# Mutations at the interface between a minibinder and a Flavobacterium DUF1569 protein

The binder covers a hydrophobic helical face and the neighbouring loops of its target, a DUF1569 domain-containing protein from Flavobacterium. All structures and binding outcomes here are a model's in silico predictions, not measurements.

Target sequence: MTPSIFNQADNQKMIDRIQQLSSNSSALWGKMTVNQMFKHCAAAIDVALGNKDLKINFVLRFLGSMMRKIVLNAPNFKKNVATAKEFVFTGQYDFDASKQELIEKFQQFAIKGPHAIKDLQHPFWGNMTYDEWDVLMWKHLNHHLTQFGV

Starting binder, 93 residues: DKLELLKLLKKRFDKSLFASINKKARDKAFKELEKMIKNGDSVSVWDLATQFTVLVPYSGLPSDLTKEEKKVLKKALKKNGVDYDDFIGNGSI

The two are predicted to dock like this:
């Protein structure tokens, strides 16, 4: 019953939600355009895949690791909470290209399974299990798809 | 300023459901961050503010930023060249 980014059918359900969006889709909260949301989500996935190296102050990361259990166990992320500067996208982006980028990167979790996660150390949350990475990546994409009404 | 924001972060942490977890290590971490900020070491105001805003809904009542907390946050961000509305509005975890 618990969904998994590594399960082919569950992964496809999220891709199907992405496919419901159009270039005219608008956010129910926050300032992001749909294209900026695609870029934001793809950047977060790149951290998991080892394509993006996000560095924050080590002492701040230690503090973040103390929050991990409660944040991941909550049913949904809170709206309008800030994100790292490296994940802020304010430019103009092509709809089809940014959508395809997100889809391709998210599919890697199902194609490669848990070993798609290149380093278990999260820049904010510290050392995480494969299951915690699964929960994090699912909740994050779900949060933003919900933000856009799908 | 960053020091005032750090004090608010500590206050919220100490009220949270994880206040008793690793208390000694956490107190040391806040002292080290204070030292770093006073020395002008690289503690990003953006990262500090992000961690503060992530913590607020999980640290008891009120579950939103108070008026005073918003004032301190805006001042710290502005002093470091960051627009509050850009910070709050351009993304979410």
């Amino acid at each position: 019953m618990t969904p998994s980014i590594f399960n082919q059918a569950d992964n496809q359900k999220m891709i199907d939600r992405i496919q419901q969006l159009s270039s005219n889709s608008s956010a129910l909260w926050g300032k992001m355009t749909v294209n900026q949301m695609f870029k934001h989500c793809a950047a977060a996935i790149d951290v998991a895949l080892g394509n993006k190296d996000l560095k924050i102050n080590f002492v701040l990361r230690f503090l973040g690791s103390m929050m991990r259990k409660i944040v991941l166990n909550a049913p949904n992320f809170k709206k309008n909470v800030a994100t790292a500067k490296e994940f802020v996208f304010t430019g103009q982006y092509d709809f089809d290209a940014s959508k395809q980028e997100l889809i391709e990167k998210f599919q890697q979790f199902a194609i490669k399974g848990p070993h798609a996660i290149k380093d278990l150390q999260h820049p904010f949350w510290g050392n995480m299990t494969y299951d915690e990475w699964d929960v994090l990546m699912w909740k994050h994409l779900n949060h933003h798809l919900t933000q856009f009404g799908v | 300023d960053k020091l005032e924001l750090l004090k608010l972060l500590k206050k919220r942490f100490d009220k949270s459901l994880f206040a008793s977890i690793n208390k000694k290590a956490r107190d040391k971490a806040f002292k080290e961050l204070e030292k770093m900020i006073k020395n002008g070491d690289s503690v990003s105001v953006w990262d500090l503010a992000t961690q503060f805003t992530v913590l607020v809904p999980y640290s008891g009542l009120p579950s939103d930023l108070t008026k005073e907390e918003k004032k301190v946050l805006k001042k710290a961000l502005k002093k470091n060249g960051v627009d509050y509305d850009d910070f709050i509005g351009n993304g979410s975890i």

The target's helical face presents V59, L60, F62, L63, M66, M67, I70 and V71 to binder helices 1, 2 and 3 and their adjoining loops. A target loop running through K78 to T90 meets helix 3 and the binder's C-terminal region. Each trial mutates the incumbent, meaning the best design so far, and is compared with it. All mutations are in the binder.

## The helical face and the adjoining loop

In trial 1, D47Y+L55M+I93V is predicted to weaken binding to the target. Y47 replaces an unfavourable pairing of negative charges with a hydrogen bond to target E86, and M55 lies against target M67 as the leucine does. V93 keeps the backbone hydrogen bond to target V81 and adds contacts with W29, H40, H143 and H144. These apparently favourable changes do not explain the loss, which cannot be assigned to any one mutation. The starting design remains the incumbent.

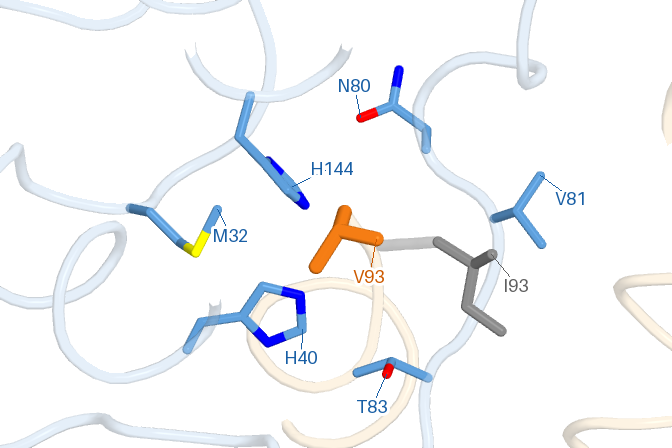
I93V near target H40, V81, T83 and H144, with the old binder laid onto the new pose, the old side chain in gray, the new one in orange and target residues in blue. Only one of the repeated predictions is pictured each time, with dashes for its possible hydrogen bonds; the text follows the consensus of the predictions, so the two can differ.

In trial 2, predicted affinity after F30G stands below that of the incumbent. F30, in helix 2, rests on target L63, whereas glycine makes no lasting contact with the target. Removing the ring probably uncovers part of this nonpolar patch, and glycine may also destabilize the helix. F30 is retained.

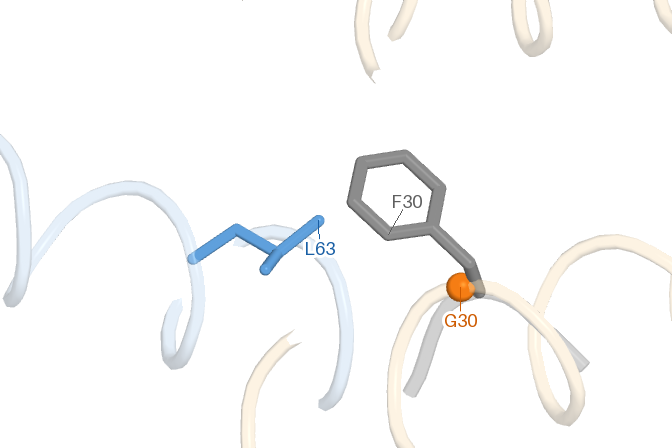
F30G, shown with target L63.

Trial 3 tests F18Y, and the computed verdict is detrimental. Both rings reach target M67 and I70 from the loop after helix 1, so the contacts offer no explanation. One possibility is that the added hydroxyl is poorly solvated beside these hydrophobic side chains. The mutation is not kept.

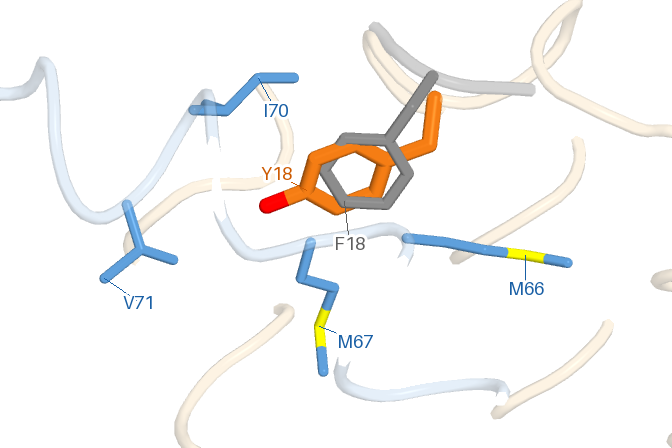
F18Y beside target M66, M67, I70 and V71.

Trial 4 introduces P57D, which the model flags as probably indistinguishable from the incumbent. Either residue, in the loop after helix 3, touches target K78, but the aspartate forms no salt bridge with it. Binder Y58 gains a hydrogen bond to the K78 backbone and binder Q51 reaches target L63, while binder F13, L17 and V54 lose contact with target M67, I70 and V81, respectively. The gains and losses may cancel, and P57 stays.

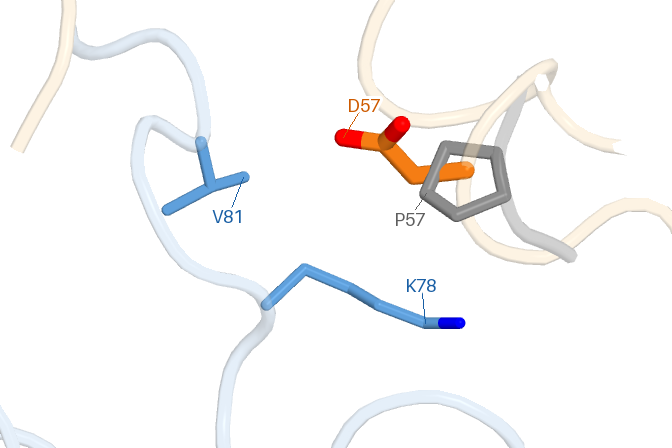
P57D with target K78 and V81.

In trial 5, T53F greatly weakens modelled binding. T53, in helix 3, only grazes target V81 and A82. The phenylalanine settles against A82, but binder T50 loses its packing and hydrogen bond with target T83, and binder V54 shifts from target V81 to W125. The ring appears too bulky to fit without disturbing how its neighbours meet the target loop. T53 is retained.

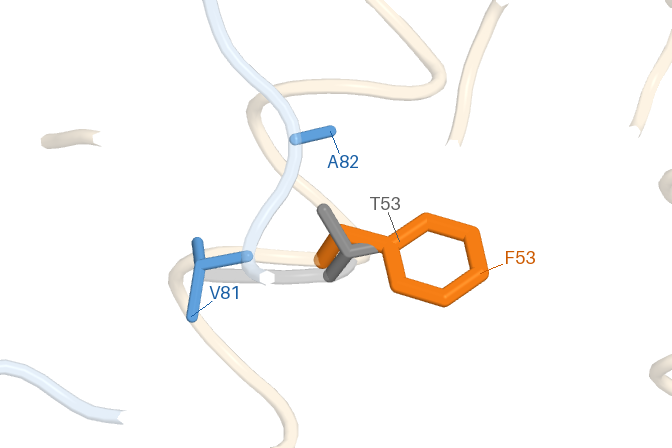
T53F next to target V81 and A82.

In trial 6, expected affinity after L33F falls below that of the incumbent. The larger helix 2 residue still covers target V59 and L60 and extends to N57. New hydrogen bonds form at the target loop, but binder F13, A29 and M36 lose contact with target M66, L63 and V59, respectively. The added bulk may spoil the fit along the helical face, and the mutation is discarded.

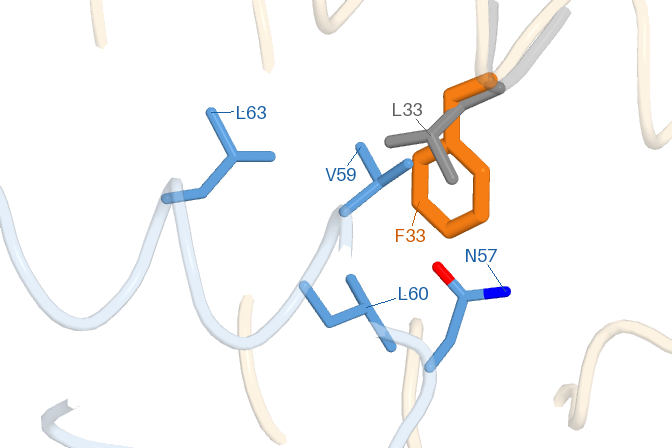
L33F among target N57, V59, L60 and L63.

Trial 7 combines F13H+F18Y+L33V, and the predicted effect is strongly detrimental. In the incumbent, F13 covers target L63, M66 and M67, F18 covers M67 and I70, and L33 covers V59 and L60. The variant cannot be placed reliably on the target, so its contacts are unknown. Making these hydrophobic side chains more polar or smaller plausibly erodes the patch as a whole. F18Y is unfavourable alone, but the shares of the other mutations are unresolved. None is kept.

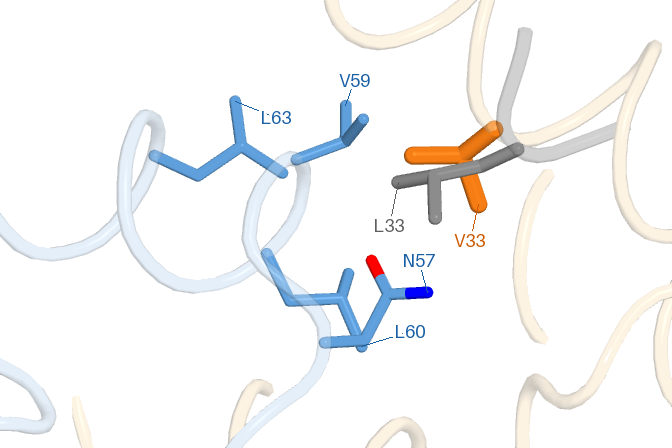
L33V, shown with target N57, V59, L60 and L63.

## Helix 3 and its flanking contacts

Trial 8 introduces F13W+T50V+N90Y, modelled as probably tighter than the incumbent. W13, in helix 1, presents a larger ring to the same target residues, L63, M66 and M67. V50, in helix 3, gives up the threonine's hydrogen bond to the target T83 backbone but keeps its packing and adds target F124. In the C-terminal loop, N90 touches only target T90, whereas Y90 also spreads over K31, M32, Q36 and V88. Greater burial of nonpolar surface is a reasonable explanation, although no single mutation can be credited. All three are carried forward.

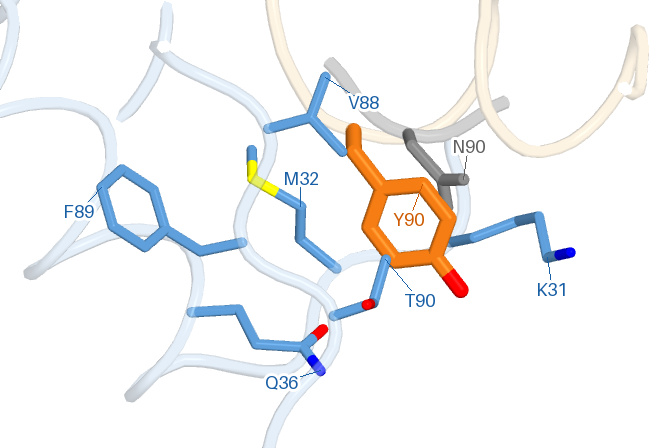
N90Y with target K31, M32, Q36, V88, F89 and T90.

In trial 9, Q51Y is predicted to strengthen binding. In the incumbent, this helix 3 glutamine hydrogen-bonds to the backbone of target L60 and touches L63, M67 and F124. The tyrosine keeps that bond, adds another to the F124 backbone, and lies among target I56, L60, G64, M67 and F124. An aromatic ring probably fills this largely nonpolar pocket better than an amide, with the lack of a side chain at G64 leaving it room. Y51 joins the incumbent.

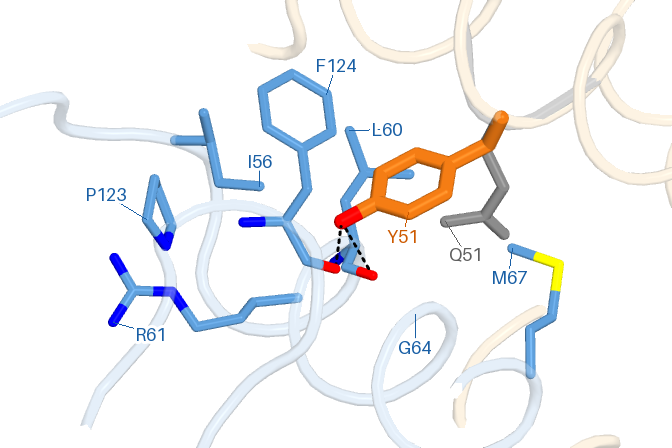
Q51Y among target I56, L60, G64, M67 and F124.

In trial 10, computed affinity after A29Y+Y58W+G89T stands far below that of the incumbent. In helix 2, Y29 keeps target F62 but trades L63 for V59 and M66, and nearby binder A25 loses F62. W58 meets the same target residues as the tyrosine, and T89, in helix 5, preserves the backbone hydrogen bond to target K31 while adding packing there. Crowding at position 29 or loss of glycine's flexibility at position 89 could be responsible, but the mutations are not separated. The incumbent is unchanged.

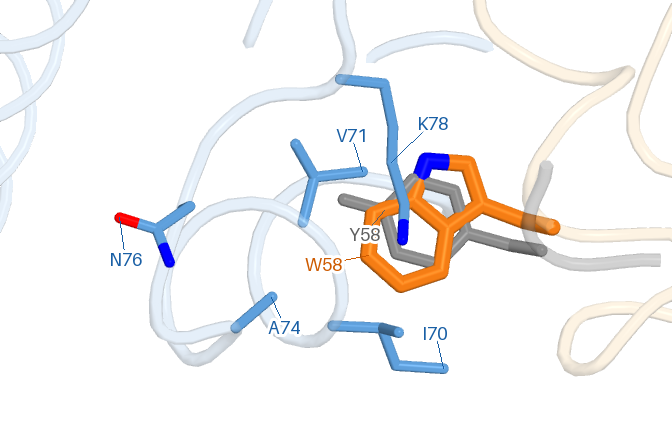
Y58W beside target I70, V71, A74, N76 and K78.

Trial 11 tests F30M+L48F+Y58G, which the model judges detrimental. M30 still touches target L63, and F48, in helix 3, turns a marginal contact with target L60 into a steady one. G58 gives up the tyrosine's contacts with target I70, V71, A74 and K78, and adjacent binder P57 also leaves K78. Loss of this ring is the most visible cost, though it is not tested alone. The set is dropped.

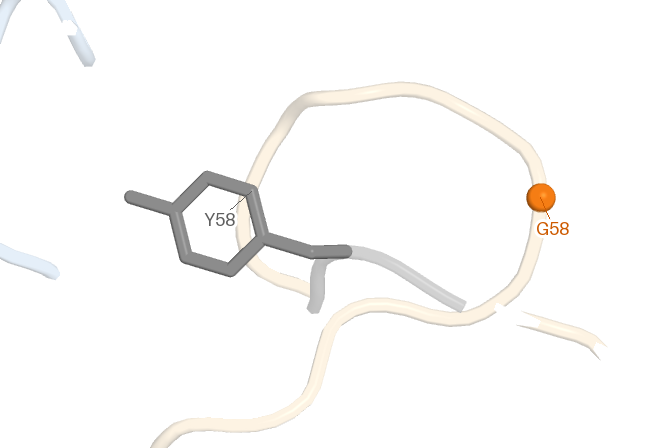
Y58G, with the old binder laid onto the new pose and no target residue near enough to be drawn.

Trial 12 introduces F30N+L48A+F87S, flagged in the prediction as probably much looser than the incumbent. Before mutation, F30 lies on target L63, L48 brushes target L60, and binder F87, in helix 5, rests on target A82. The model finds no dependable arrangement for the variant. Each mutation replaces a large hydrophobic side chain with a smaller or polar one, which could damage the binder's own core as well as the interface. None is carried forward.

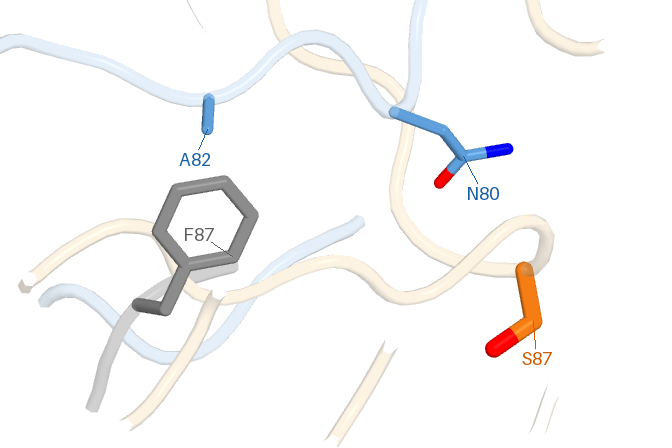
F87S near target N80 and A82, with the variant laid onto the earlier design's pose.

## The surface around target L60, L63 and F124

In trial 13, R26K leaves predicted binding essentially unchanged. Either helix 2 residue lies against target M66, presumably through the aliphatic stem that arginine and lysine share. Contacts shift elsewhere, with binder V54 gaining target F124 and binder A29 and D47 losing some packing, to no clear net effect. R26 stays.

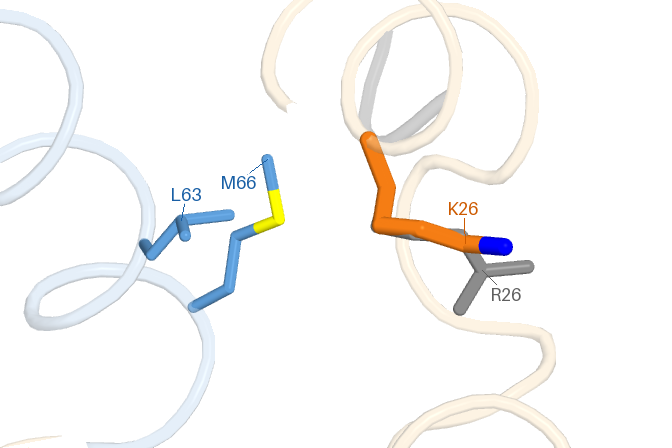
R26K with target L63 and M66.

In trial 14, modelled affinity after Y51M is about level with that of the incumbent. Methionine lacks the tyrosine's hydrogen bonds to the target backbone, yet it still lies against target L60, M67 and F124 and also reaches L63. This suggests that nonpolar filling of the pocket matters more than those bonds or the ring itself. The incumbent keeps Y51.

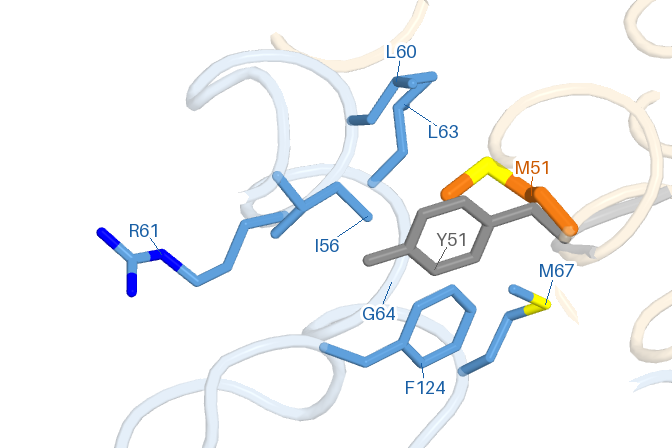
Y51M among target L60, L63, G64, M67 and F124.

Trial 15 combines M36Q+Y51W+Y90E, and the computed verdict is detrimental. Binder Q36, in helix 2, exchanges packing against target V59 for a hydrogen bond to N57. W51 occupies the pocket and extends to target W125, while binder V50 and V54 lose target F124 and W125, respectively. E90 keeps only target V88, giving up K31, M32 and T90. Lost packing at positions 36 and 90 and crowding at position 51 are all possible causes. The variant is set aside.

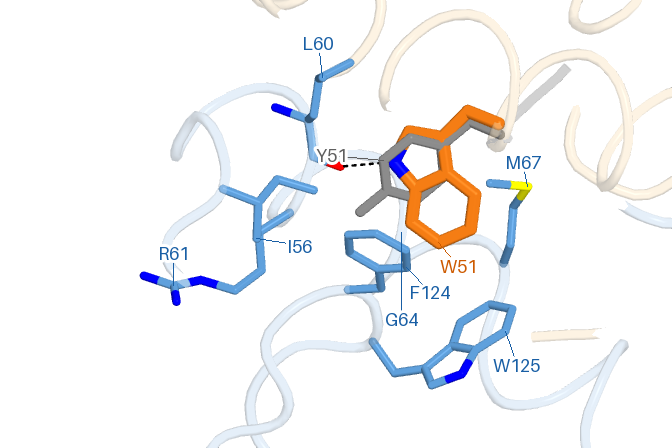
Y51W with target L60, G64, M67, F124 and W125.

Trial 16 introduces Y51K, predicted as probably far looser than the incumbent. Lysine keeps the hydrogen bond to the target L60 backbone and touches L60, G64, M67 and F124, although it loses I56 and the bond to F124. Methionine loses these too without penalty, so they hardly account for the drop. A likelier cause is the cost of burying a positive charge in a nonpolar pocket with no acidic partner. Y51 is retained.

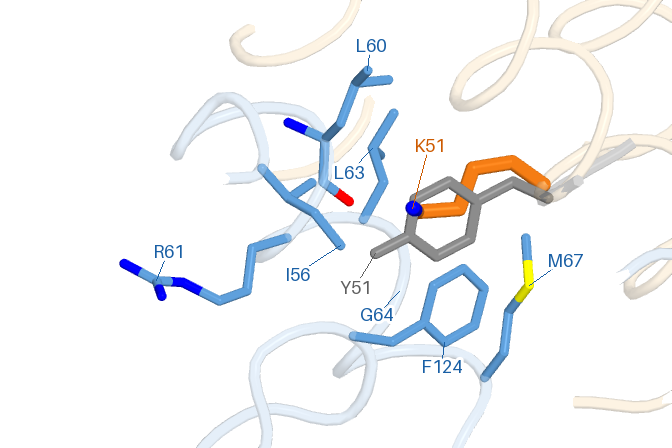
Y51K among target I56, L60, G64, M67 and F124.

In trial 17, L9F strengthens computed binding to the target. L9, in helix 1, has no persistent contact with the target, whereas the phenylalanine reaches target L63. Elsewhere, binder V54 gains target F124, binder D47 loses target I56 and F124, and binder Y51 loses its hydrogen bond to target L60. Fuller hydrophobic cover of L63 appears to outweigh these losses. F9 is carried forward.

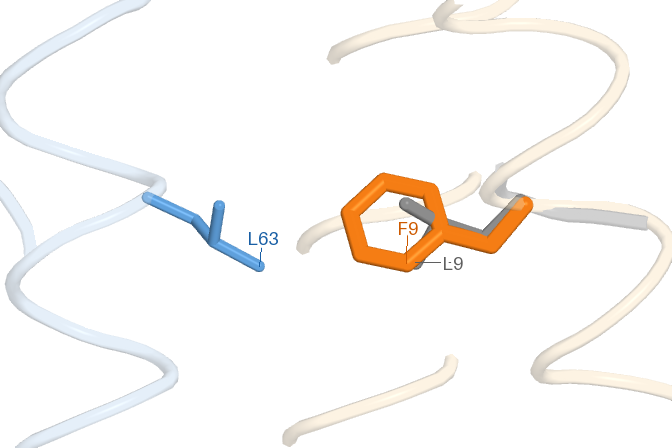
L9F, shown with target L63.

In trial 18, predicted affinity after V43A+L48I+V54Y stands below that of the incumbent. A43, in the loop before helix 3, and I48 make firmer contact with target N57 and L60, respectively. Y54 keeps target W125 but exchanges the valine's M67 and F124 for V71, F77 and V81. Binder F9 also moves from target L63 to M67, while binder F18 loses M67 and Y51 loses target I56. The large ring at position 54 may displace neighbouring packing, though its effect is not isolated. These mutations are not kept.

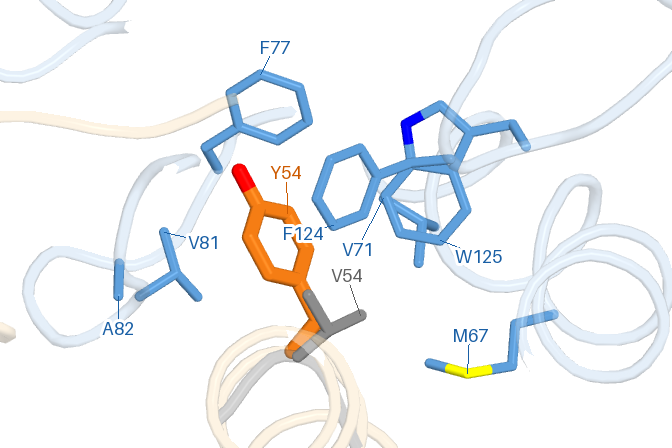
V54Y among target M67, V71, F77, V81, F124 and W125.

## The interface as a whole

The best design is that of trial 17, which carries L9F+F13W+T50V+Q51Y+N90Y. Its interface is modelled with confidence, and its predicted binding is far better than that of the starting design.

Final binder sequence: DKLELLKLFKKRWDKSLFASINKKARDKAFKELEKMIKNGDSVSVWDLAVYFTVLVPYSGLPSDLTKEEKKVLKKALKKNGVDYDDFIGYGSI

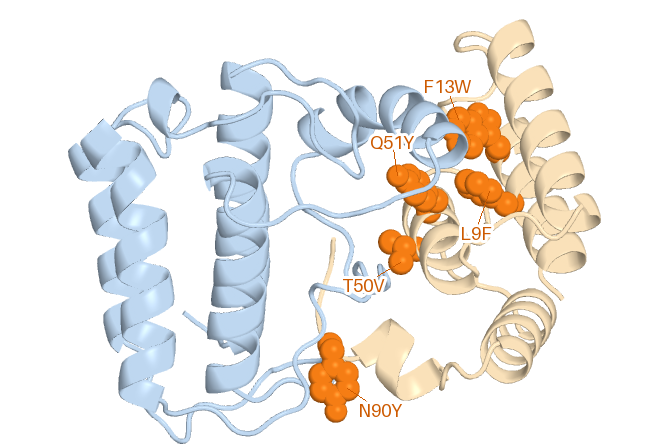
The final complex, with the target in pale blue, the binder in pale orange and the side chains that differ from the start as orange spheres.

The predictions favor broad hydrophobic cover of the target's helical face, especially L63, M66, M67 and I70. Phenylalanine is preferred at binder positions 9, 18 and 30 over leucine, tyrosine and glycine, respectively, while leucine suits position 33 better than phenylalanine. Position 51, between target L60, M67 and F124, calls for a sizeable, uncharged and mostly nonpolar side chain, with tyrosine and methionine faring alike.

W13, V50 and Y90 are favored as a group, with the last extending the interface to target K31 and M32. Position 53, facing target V81 and A82, is better served by a compact threonine than by phenylalanine. Keeping A29 and V54 small and Y58 in place is also consistent with the predictions, although that evidence comes only from combined mutations. Positions 26 and 57 tolerate the substitutions tried.

The predictions argue against a buried lysine at position 51, extra bulk where the fit is already close, and smaller or more polar replacements for the hydrophobic residues covering the helical face. Added hydrogen bonds are an unreliable guide here, and the predicted gains more consistently accompany nonpolar packing that fits the available space.